# Mutating an antibody Fv against a DUF6457 domain

The binder covered a largely helical patch on a DUF6457 domain-containing protein from Microbacteriaceae, where acidic and basic side chains lay beside a histidine and several small residues. The effect of each mutation was inferred from predicted complexes, so structures and outcomes alike were computed rather than measured.

Target sequence: MTTDAPTPAELDEWVARLAPELGLDAADVPTGRVLDLARDVAHGVARPGAPVSAFVVGLAVGRGLDLDEALARVDALLAERRD

Starting Fv: VH: EVQLLESGGGLVQPGGSLRLSCAASGFTFSDSDMGWVRQAPGKGLEWVSSIESSKNRPYYADSVKGRFTISRDNSKNTLYLQMNSLRAEDTAVYYCAKTVSDAMVIYFDYWGQGTLVTVSS VL: DIQMTQSPSSLSASVGDRVTITCRASQYIINYVNWYQQKPGKAPKLLIYSASTLQSGVPSRFSGSGSGTDFTLTISSLQPEDFATYYCQQDYKYPLTFGQGTKVEIK

Predicted complex (target, then binder):
């Protein structure tokens, strides 16, 4: 399961405004998991990889890939880079 | 106020070992990535190692891989650097440093005063 | 690895002078450059991050500019307490790398 790390209130407020503008329910946005992904990519690849990877995962999930599976695949790629 | 206090430096022979400690206070230690940066006498800054706050993944400069091990103990607010197989070129002041908490950044916003390691026969 | 080439290696200037230090990255790094000040016998102190953002508590005479590969630290009016060595550093990715430093001395 995902970590239970808290998200900044300002970020939650922004997502609550942004998601409906794009036709999405803010409750479906996994902000904490996206932030964890972003930190892992920034550390394991490069800092600008974080927003790009979040977008790529969003595209995959939007096309039907399960979020847990998508994140597991990213984790596997990051692990290969450390070896 | 953020405080980082290094200790454990000293004189050691080539091939020897030393463990550095960094006691941290004034911030939520478990939320910050931590690192070590060294400076040989009269020389510039060289990044040595960093460790993540959440998953404890370490990162090392090529010059120290396989010889140095970074670790942290969040219950003691303490960062460590185990240095094995020490060489003369490892002689430096070693600075403990922190990143901004819960950020995707990997630069250092606060530094300790350093501890001197001298590797000499 | 990303090499950071800093110039000049040293300079002498008078109090009140405008001082400019440059840093060039060996690849495109957007704005992931930081500047540190180090006085003799002291730890480095962060001055600027993200190429141009001033760290809290740093005097406004310090400024940073640049993007891509070429970056500049400027001291608009050099003060006696600005005698120090200045380092640029990239945090685009690991391994973190520093420029070789610029020593600023007063005439």
């Amino acid at each position: 399961m995902t970590t239970d790390a808290p998200t900044p209130a300002e970020l939650d407020e922004w997502v609550a405004r942004l998601a409906p503008e794009l036709g999405l329910d803010a409750a479906d946005v996994p902000t904490g998991r996206v932030l964890d992904l972003a930190r892992d990519v920034a550390h394991g690849v490069a800092r600008p990889g974080a927003p790009v990877s979040a977008f790529v995962v969003g595209l995959a999930v939007g096309r039907g890939l399960d979020l847990d599976e998508a994140l597991a695949r990213v984790d596997a790629l990051l692990a290969e880079r450390r070896d | 106020e953020v405080q980082l206090l290094e200790s454990g430096g000293g004189l050691v022979q080539p091939g020897g070992s030393l463990r550095l400690s960094c006691a941290a206070s004034g911030f939520t230690f478990s939320d910050s990535d931590m690192g070590w940066v060294r400076q040989a006498p009269g020389k510039g800054l060289e990044w040595v190692s960093s460790i993540e706050s959440s998953k404890n993944r370490p990162y090392y400069a090529d010059s120290v891989k396989g010889r140095f091990t970074i670790s942290r103990d969040n219950s003691k607010n303490t960062l460590y650097l185990q240095m094995n197989s020490l060489r003369a070129e490892d002689t430096a002041v070693y600075y403990c440093a922190k990143t901004v908490s819960d950020a995707m950044v990997i630069y250092f916003d606060y530094w300790g005063q350093g501890t001197l390691v001298t590797v000499s026969s | 690895d990303i090499q950071m080439t800093q110039s000049p290696s040293s300079l002498s200037a008078s109090v009140g002078d405008r001082v400019t230090i440059t840093c060039r990255a060996s690849q495109y790094i957007i704005n992931y450059v930081n500047w540190y000040q180090q006085k003799p016998g002291k730890a480095p102190k962060l001055l600027i991050y993200s190429a141009s953002t001033l760290q809290s508590g740093v005097p406004s005479r310090f400024s940073g500019s640049g993007s891509g590969t070429d970056f500049t630290l400027t001291i608009s009016s050099l003060q006696p307490e600005d005698f120090a060595t200045y380092y640029c550093q990239q945090d685009y990715k690991y391994p973190l790398t520093f420029g070789q430093g610029t020593k600023v001395e007063i005439k």

Numbering is sequential along each chain. Binder residues are marked VH or VL, and unmarked residues belong to the target. Each mutant was built from and compared with the current lead, initially the starting Fv.

## 1. VH Y59H + VH A103G + VL D91T

VH Y59 in CDR-H2 rested on H43, VH A103 in CDR-H3 grazed R39, and VL D91 in CDR-L3 packed against R47 and formed a salt bridge with it. Predicted engagement of the target waned sharply. No reliable pose emerged. Losing the salt bridge was a plausible cause, although the three mutations could not be separated.

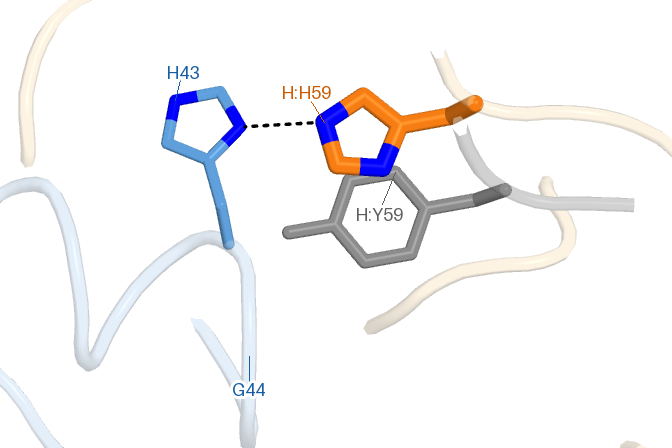
VH Y59H near H43 and G44, with the old side chain gray, the new one orange and target residues blue. Each close-up shows one of several predicted models, with close polar atoms joined by dashes; the text goes by what most predictions agree on, which may be fewer bonds.

## 2. VH D33Q + VH R57H + VH M104W

VH D33 in CDR-H1 hydrogen-bonded to H43, VH R57 in CDR-H2 paired with D40 and leaned on R82, and VH M104 in CDR-H3 lay against A38 and A42. The modelled association was disfavored relative to the current lead. The pose was uncertain, leaving open whether lost charges or the bulky tryptophan mattered more.

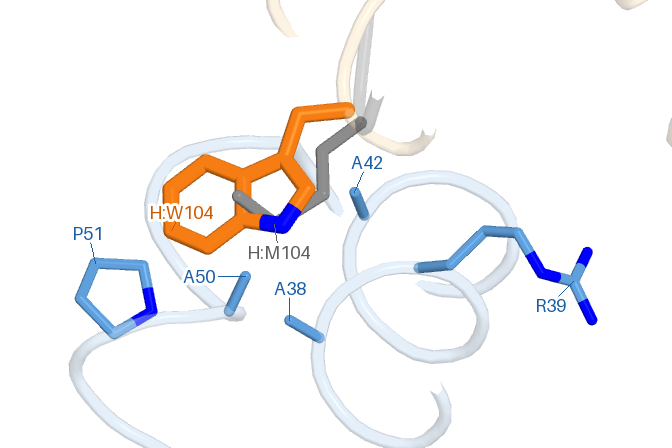
VH M104W near A38, R39 and A42.

## 3. VH R57I

This mutation removed the arginine that contacted D40 and R82. Binding was predicted to stay roughly flat. Isoleucine kept only the packing on R82, while VH D33 gained packing on H43 and VH E52 lost its hydrogen bond there. The salt bridge appeared dispensable, perhaps because it had required placing one arginine beside another.

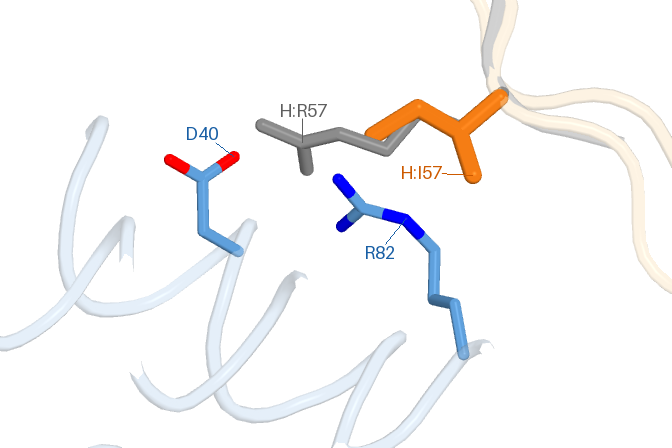
VH R57I near D40 and R82.

## 4. VL D91S

Here the aspartate paired with R47 was replaced alone. The mutant's predicted affinity decreased greatly, and no dependable pose was found. Serine is too short and lacks the charge to reproduce that pairing, suggesting that the salt bridge anchored the complex.

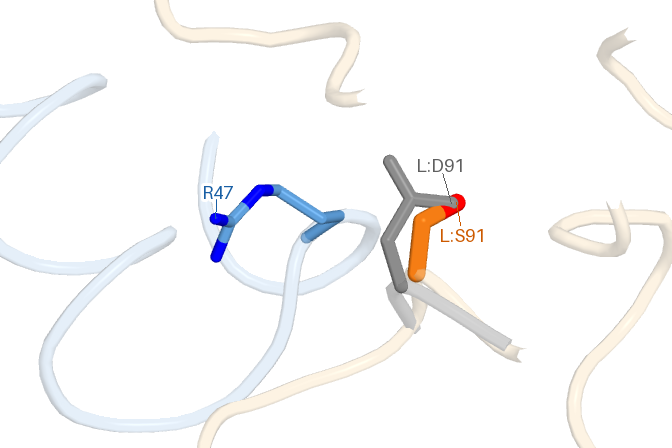
VL D91S near R47.

## 5. VH Y59L + VL Y32A + VL D91G

The original residues touched H43 (VH Y59), R47 and P48 (VL Y32, in CDR-L1), and R47 (VL D91). Computed engagement fell steeply. The binder could not be placed with confidence. Losing the aspartate might have sufficed, so the value of the tyrosines remained unresolved.

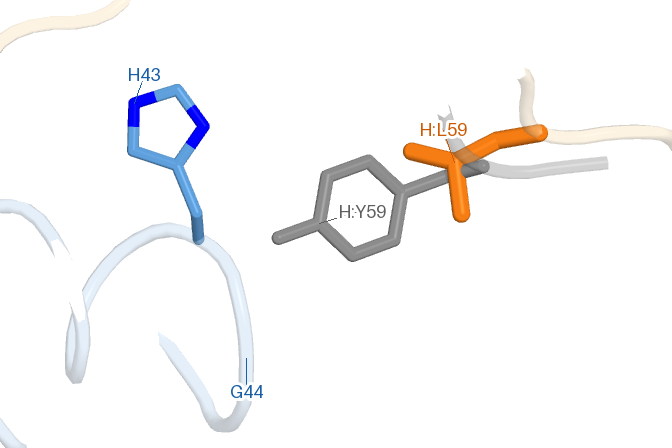
VH Y59L near H43 and G44.

## 6. VH Y107F

VH Y107 in CDR-H3 only brushed R47. The mutant's predicted association was on par with that of the current lead. Phenylalanine made equally marginal contact, implying that the hydroxyl contributed little.

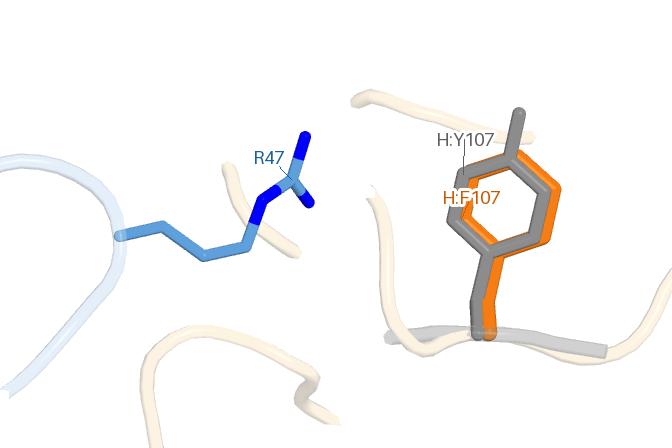
VH Y107F near R47.

## 7. VH I106L

VH I106 in CDR-H3 packed against R47. With leucine in its place, binding was predicted to go up, and this mutant became the current lead. Leucine still lay against R47, so the contacts offered no clear explanation. Moving the branch point away from the backbone may have eased the fit.

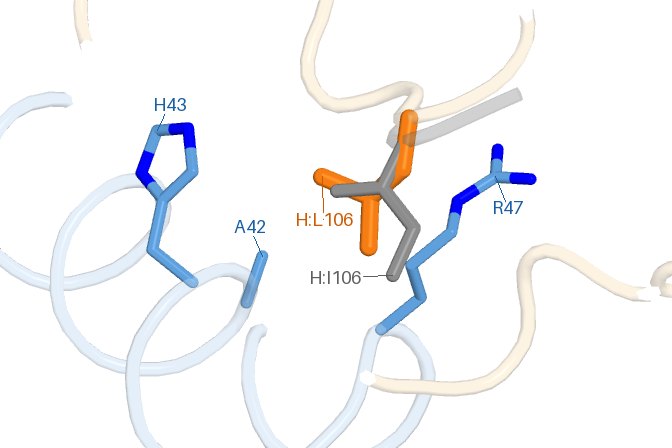
VH I106L near A42, H43 and R47.

## 8. VH S54R + VH R57F + VH M104E

VH S54 in CDR-H2 made no stable contact, and VH R57 bridged to D40 while lying against the like-charged R82. VH M104 now touched A38 and R39, with a backbone hydrogen bond to R47. Predicted affinity increased, and all three mutations were carried forward.

VH R54 packed against D36 and D40, forming salt bridges with both, and VH F57 rested on R82. VH E104 kept the R39 contact and the backbone bond. Elsewhere, VH K55 paired with D75, VH D33 packed on H43, and VH E52 exchanged its H43 hydrogen bond for a salt bridge with R82. Together, the mutations probably matched the target's charges better, moving positive charge toward the aspartates and away from R82.

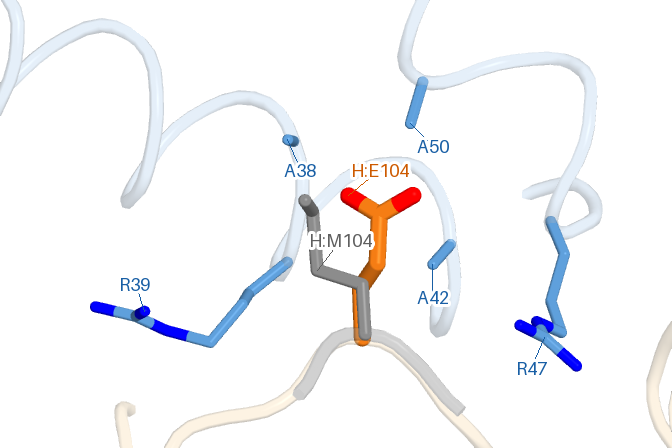
VH M104E near A38, R39, A42 and R47.

## 9. VH V105I

VH V105 in CDR-H3 lay against R47. Modelled engagement persisted essentially unchanged, and valine was retained. The larger isoleucine made only glancing contact with R47, so its extra carbon apparently added nothing useful.

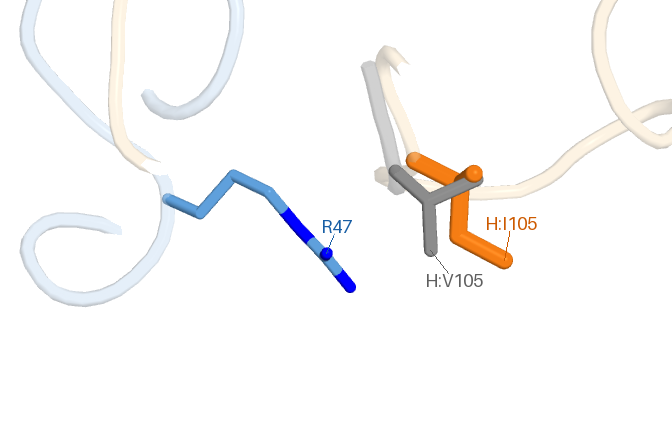
VH V105I near R47.

## 10. VH F57L + VH L106I + VL K93D

VH F57 contacted R82, VH L106 touched both H43 and R47, and VL K93 in CDR-L3 sat against A46. The predicted association was strongly disfavored relative to the current lead. The pose shifted, VH I106 kept only R47, and VH E52 lost its bridge to R82, although the other two new residues kept their partners. Undoing the favorable leucine probably contributed, but the charge reversal might also have done so.

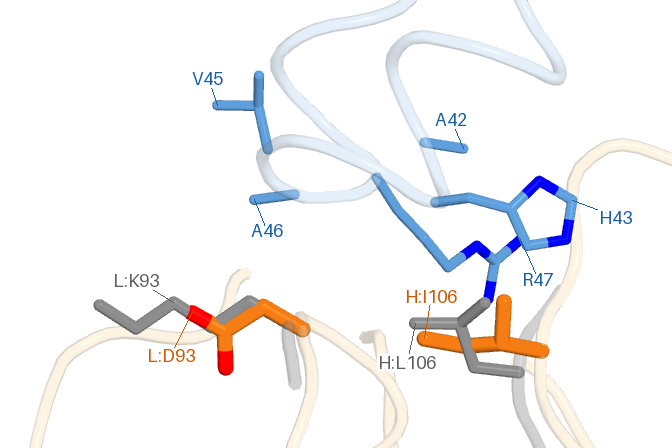
VH L106I + VL K93D near H43, A46 and R47.

## 11. VH R54S

This reversion removed the arginine paired with D36 and D40. Binding was expected to go down. Serine found no lasting partner, and the contacts of VH K55 with D75 and VH L106 with H43 also vanished. This isolated a contribution from VH R54, most likely through its reach and positive charge.

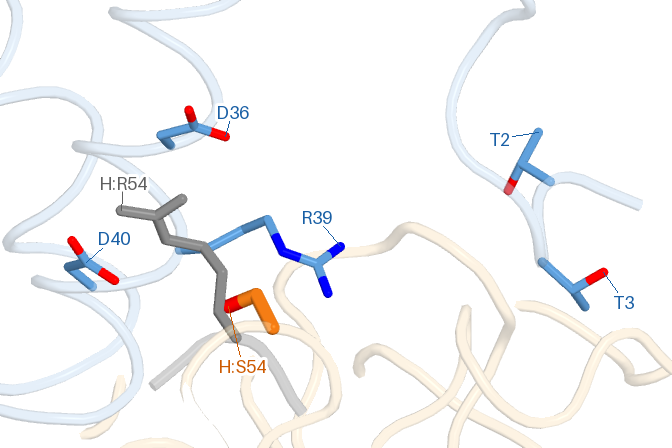
VH R54S near D36, R39 and D40.

## 12. VH R54P + VH E104T + VL Y32F

VH R54 bridged the two aspartates, VH E104 touched R39 and made a backbone bond to R47, and VL Y32 covered R47 and P48. Computed affinity decreased. Proline merely grazed R39, threonine packed on A38, R39 and A42 without the backbone bond, and phenylalanine preserved the ring contacts. VH E52 regained its hydrogen bond to H43, but the D75 bridge was lost again. Removing the arginine could have accounted for the decline.

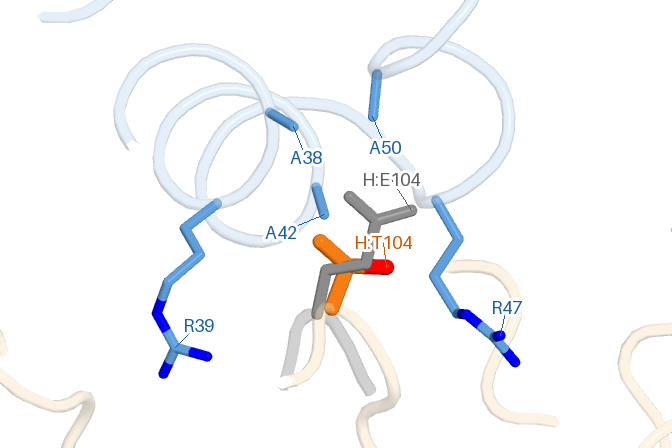
VH E104T near A38, R39 and A42.

## 13. VH D33Y + VH R54Y + VH A103N

VH D33 packed against and hydrogen-bonded to H43, VH R54 held D36 and D40, and VH A103 skimmed R39. Predicted engagement waned markedly. VH Y33 touched H43 without a hydrogen bond, VH Y54 lay on R39 instead of the aspartates, and VH N103 scarcely reached H43. VH E52, VH K55 and VH E104 also lost packing. Aromatic bulk seemed a poor substitute for the polar pairings.

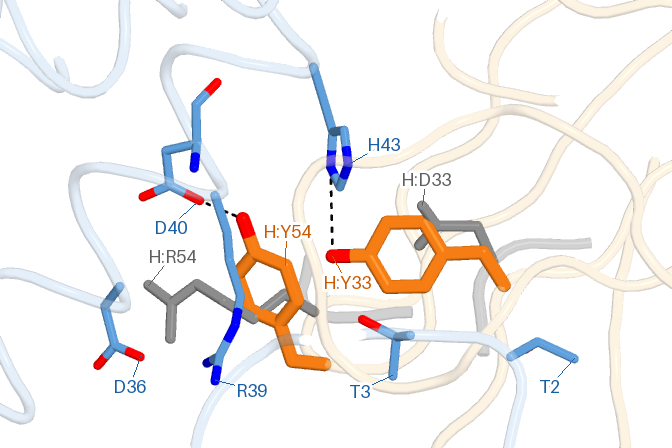
VH R54Y + VH D33Y near D36, R39, D40 and H43.

## 14. VH Y59W + VH D102S + VL Y32W

VH Y59 rested on H43 and hydrogen-bonded to R82, VH D102 in CDR-H3 brushed R39, and VL Y32 lay on R47 and P48. The modelled association was heavily disfavored against the current lead. VH W59 spread across H43, G44 and R82 but lost the hydrogen bond, and VH L106 left H43. The other two positions kept their contacts. Crowding by the larger rings or loss of a negative charge near R39 might have been responsible.

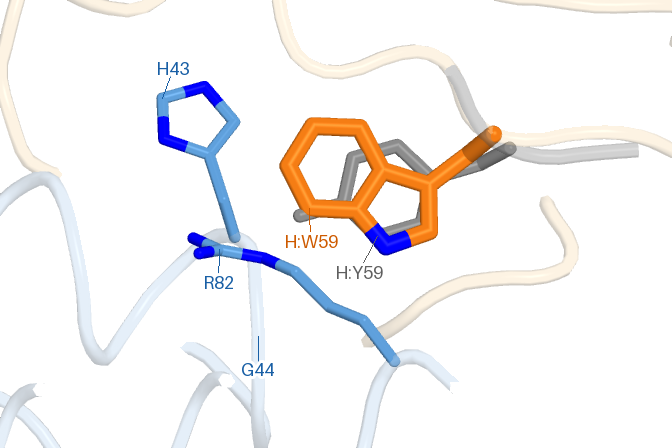
VH Y59W near H43, G44 and R82.

## 15. VH E52T + VH F57I + VH V105I

VH E52 in CDR-H2 touched H43 and paired with R82, but lay near the like-charged D40. VH F57 packed on R82, and VH V105 on R47. With these mutations applied, binding was predicted to go up, and the mutant became the current lead.

All three positions kept their packing partners. The R82 salt bridge disappeared, as did its hydrogen bond with VH Y59 and the packing of VH D33 on H43 and VH K55 on D40. Relief of repulsion from D40 may have outweighed these losses, although VH E52T was never tested alone.

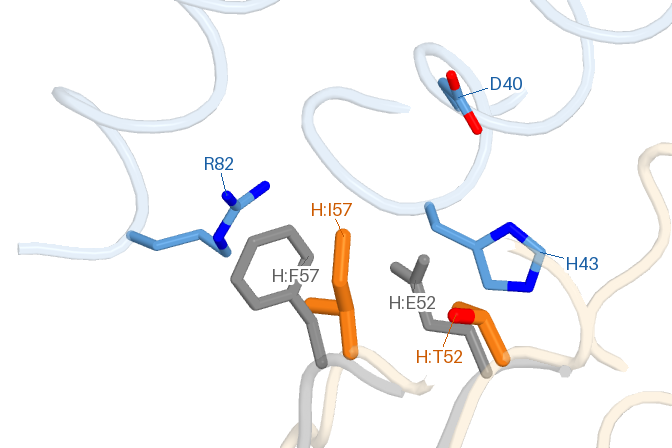
VH E52T + VH F57I near D40, H43 and R82.

## 16. VH E104D + VL Y32F + VL D91V

VH E104 contacted R39 and the backbone bond linked it to R47, VL Y32 covered R47 and P48, and VL D91 paired with R47. Predicted affinity decreased greatly. In a shifted pose, aspartate only grazed R47, phenylalanine kept its contacts, and valine made a backbone hydrogen bond to R47 in place of the salt bridge. New contacts from VH S101 to H43 and VH A103 to A38 accompanied lost packing at VH I105 and VH L106. Loss of the VL D91 charge was again the likeliest cause.

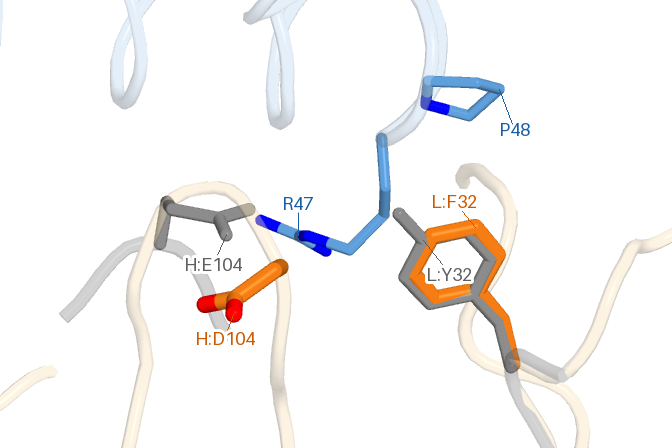
VH E104D + VL Y32F near R47 and P48, with the old binder superposed on the new pose.

## The resulting design and the target's preferences

The best design was mutant 15, which differed from the start by VH E52T + S54R + R57I + M104E + V105I + I106L, with VL unchanged. It was predicted to bind far better than the starting Fv, and its interface was modelled with moderate confidence.

Final Fv: VH: EVQLLESGGGLVQPGGSLRLSCAASGFTFSDSDMGWVRQAPGKGLEWVSSITSRKNIPYYADSVKGRFTISRDNSKNTLYLQMNSLRAEDTAVYYCAKTVSDAEILYFDYWGQGTLVTVSS VL: DIQMTQSPSSLSASVGDRVTITCRASQYIINYVNWYQQKPGKAPKLLIYSASTLQSGVPSRFSGSGSGTDFTLTISSLQPEDFATYYCQQDYKYPLTFGQGTKVEIK

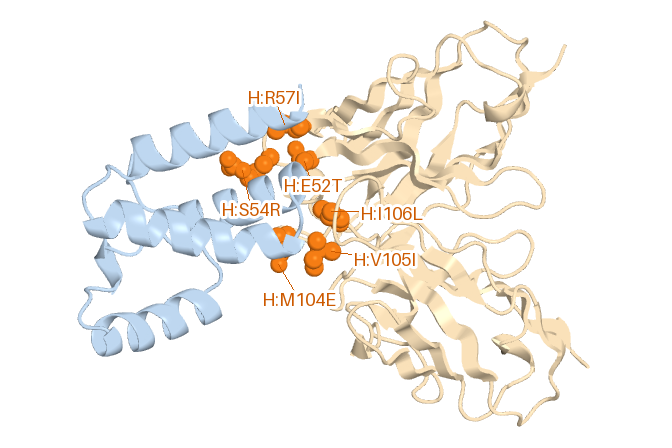
The final complex, with the target pale blue, the binder pale orange and side chains differing from the start as orange spheres.

The predictions favored two charged anchors: aspartate at VL 91 against R47, and arginine at VH 54 against D36 and D40, accompanied by VH K55. Around R47 they favored leucine over isoleucine at VH 106, while VL Y32 and VL Y92 packed on the neighboring P48. R82 accepted hydrophobic packing from VH 57. In the best design, H43 was held by a hydrogen bond from VH D33 and by packing from VH T52, VH Y59, VH L106 and VL Y94.

Above all, the predictions argued against removing either anchor. More tentatively, since the evidence came from combined mutations, they disfavored an acid at VH 52 beside D40 and larger aromatic rings at VH 33, VH 59, VH 104 or VL 32.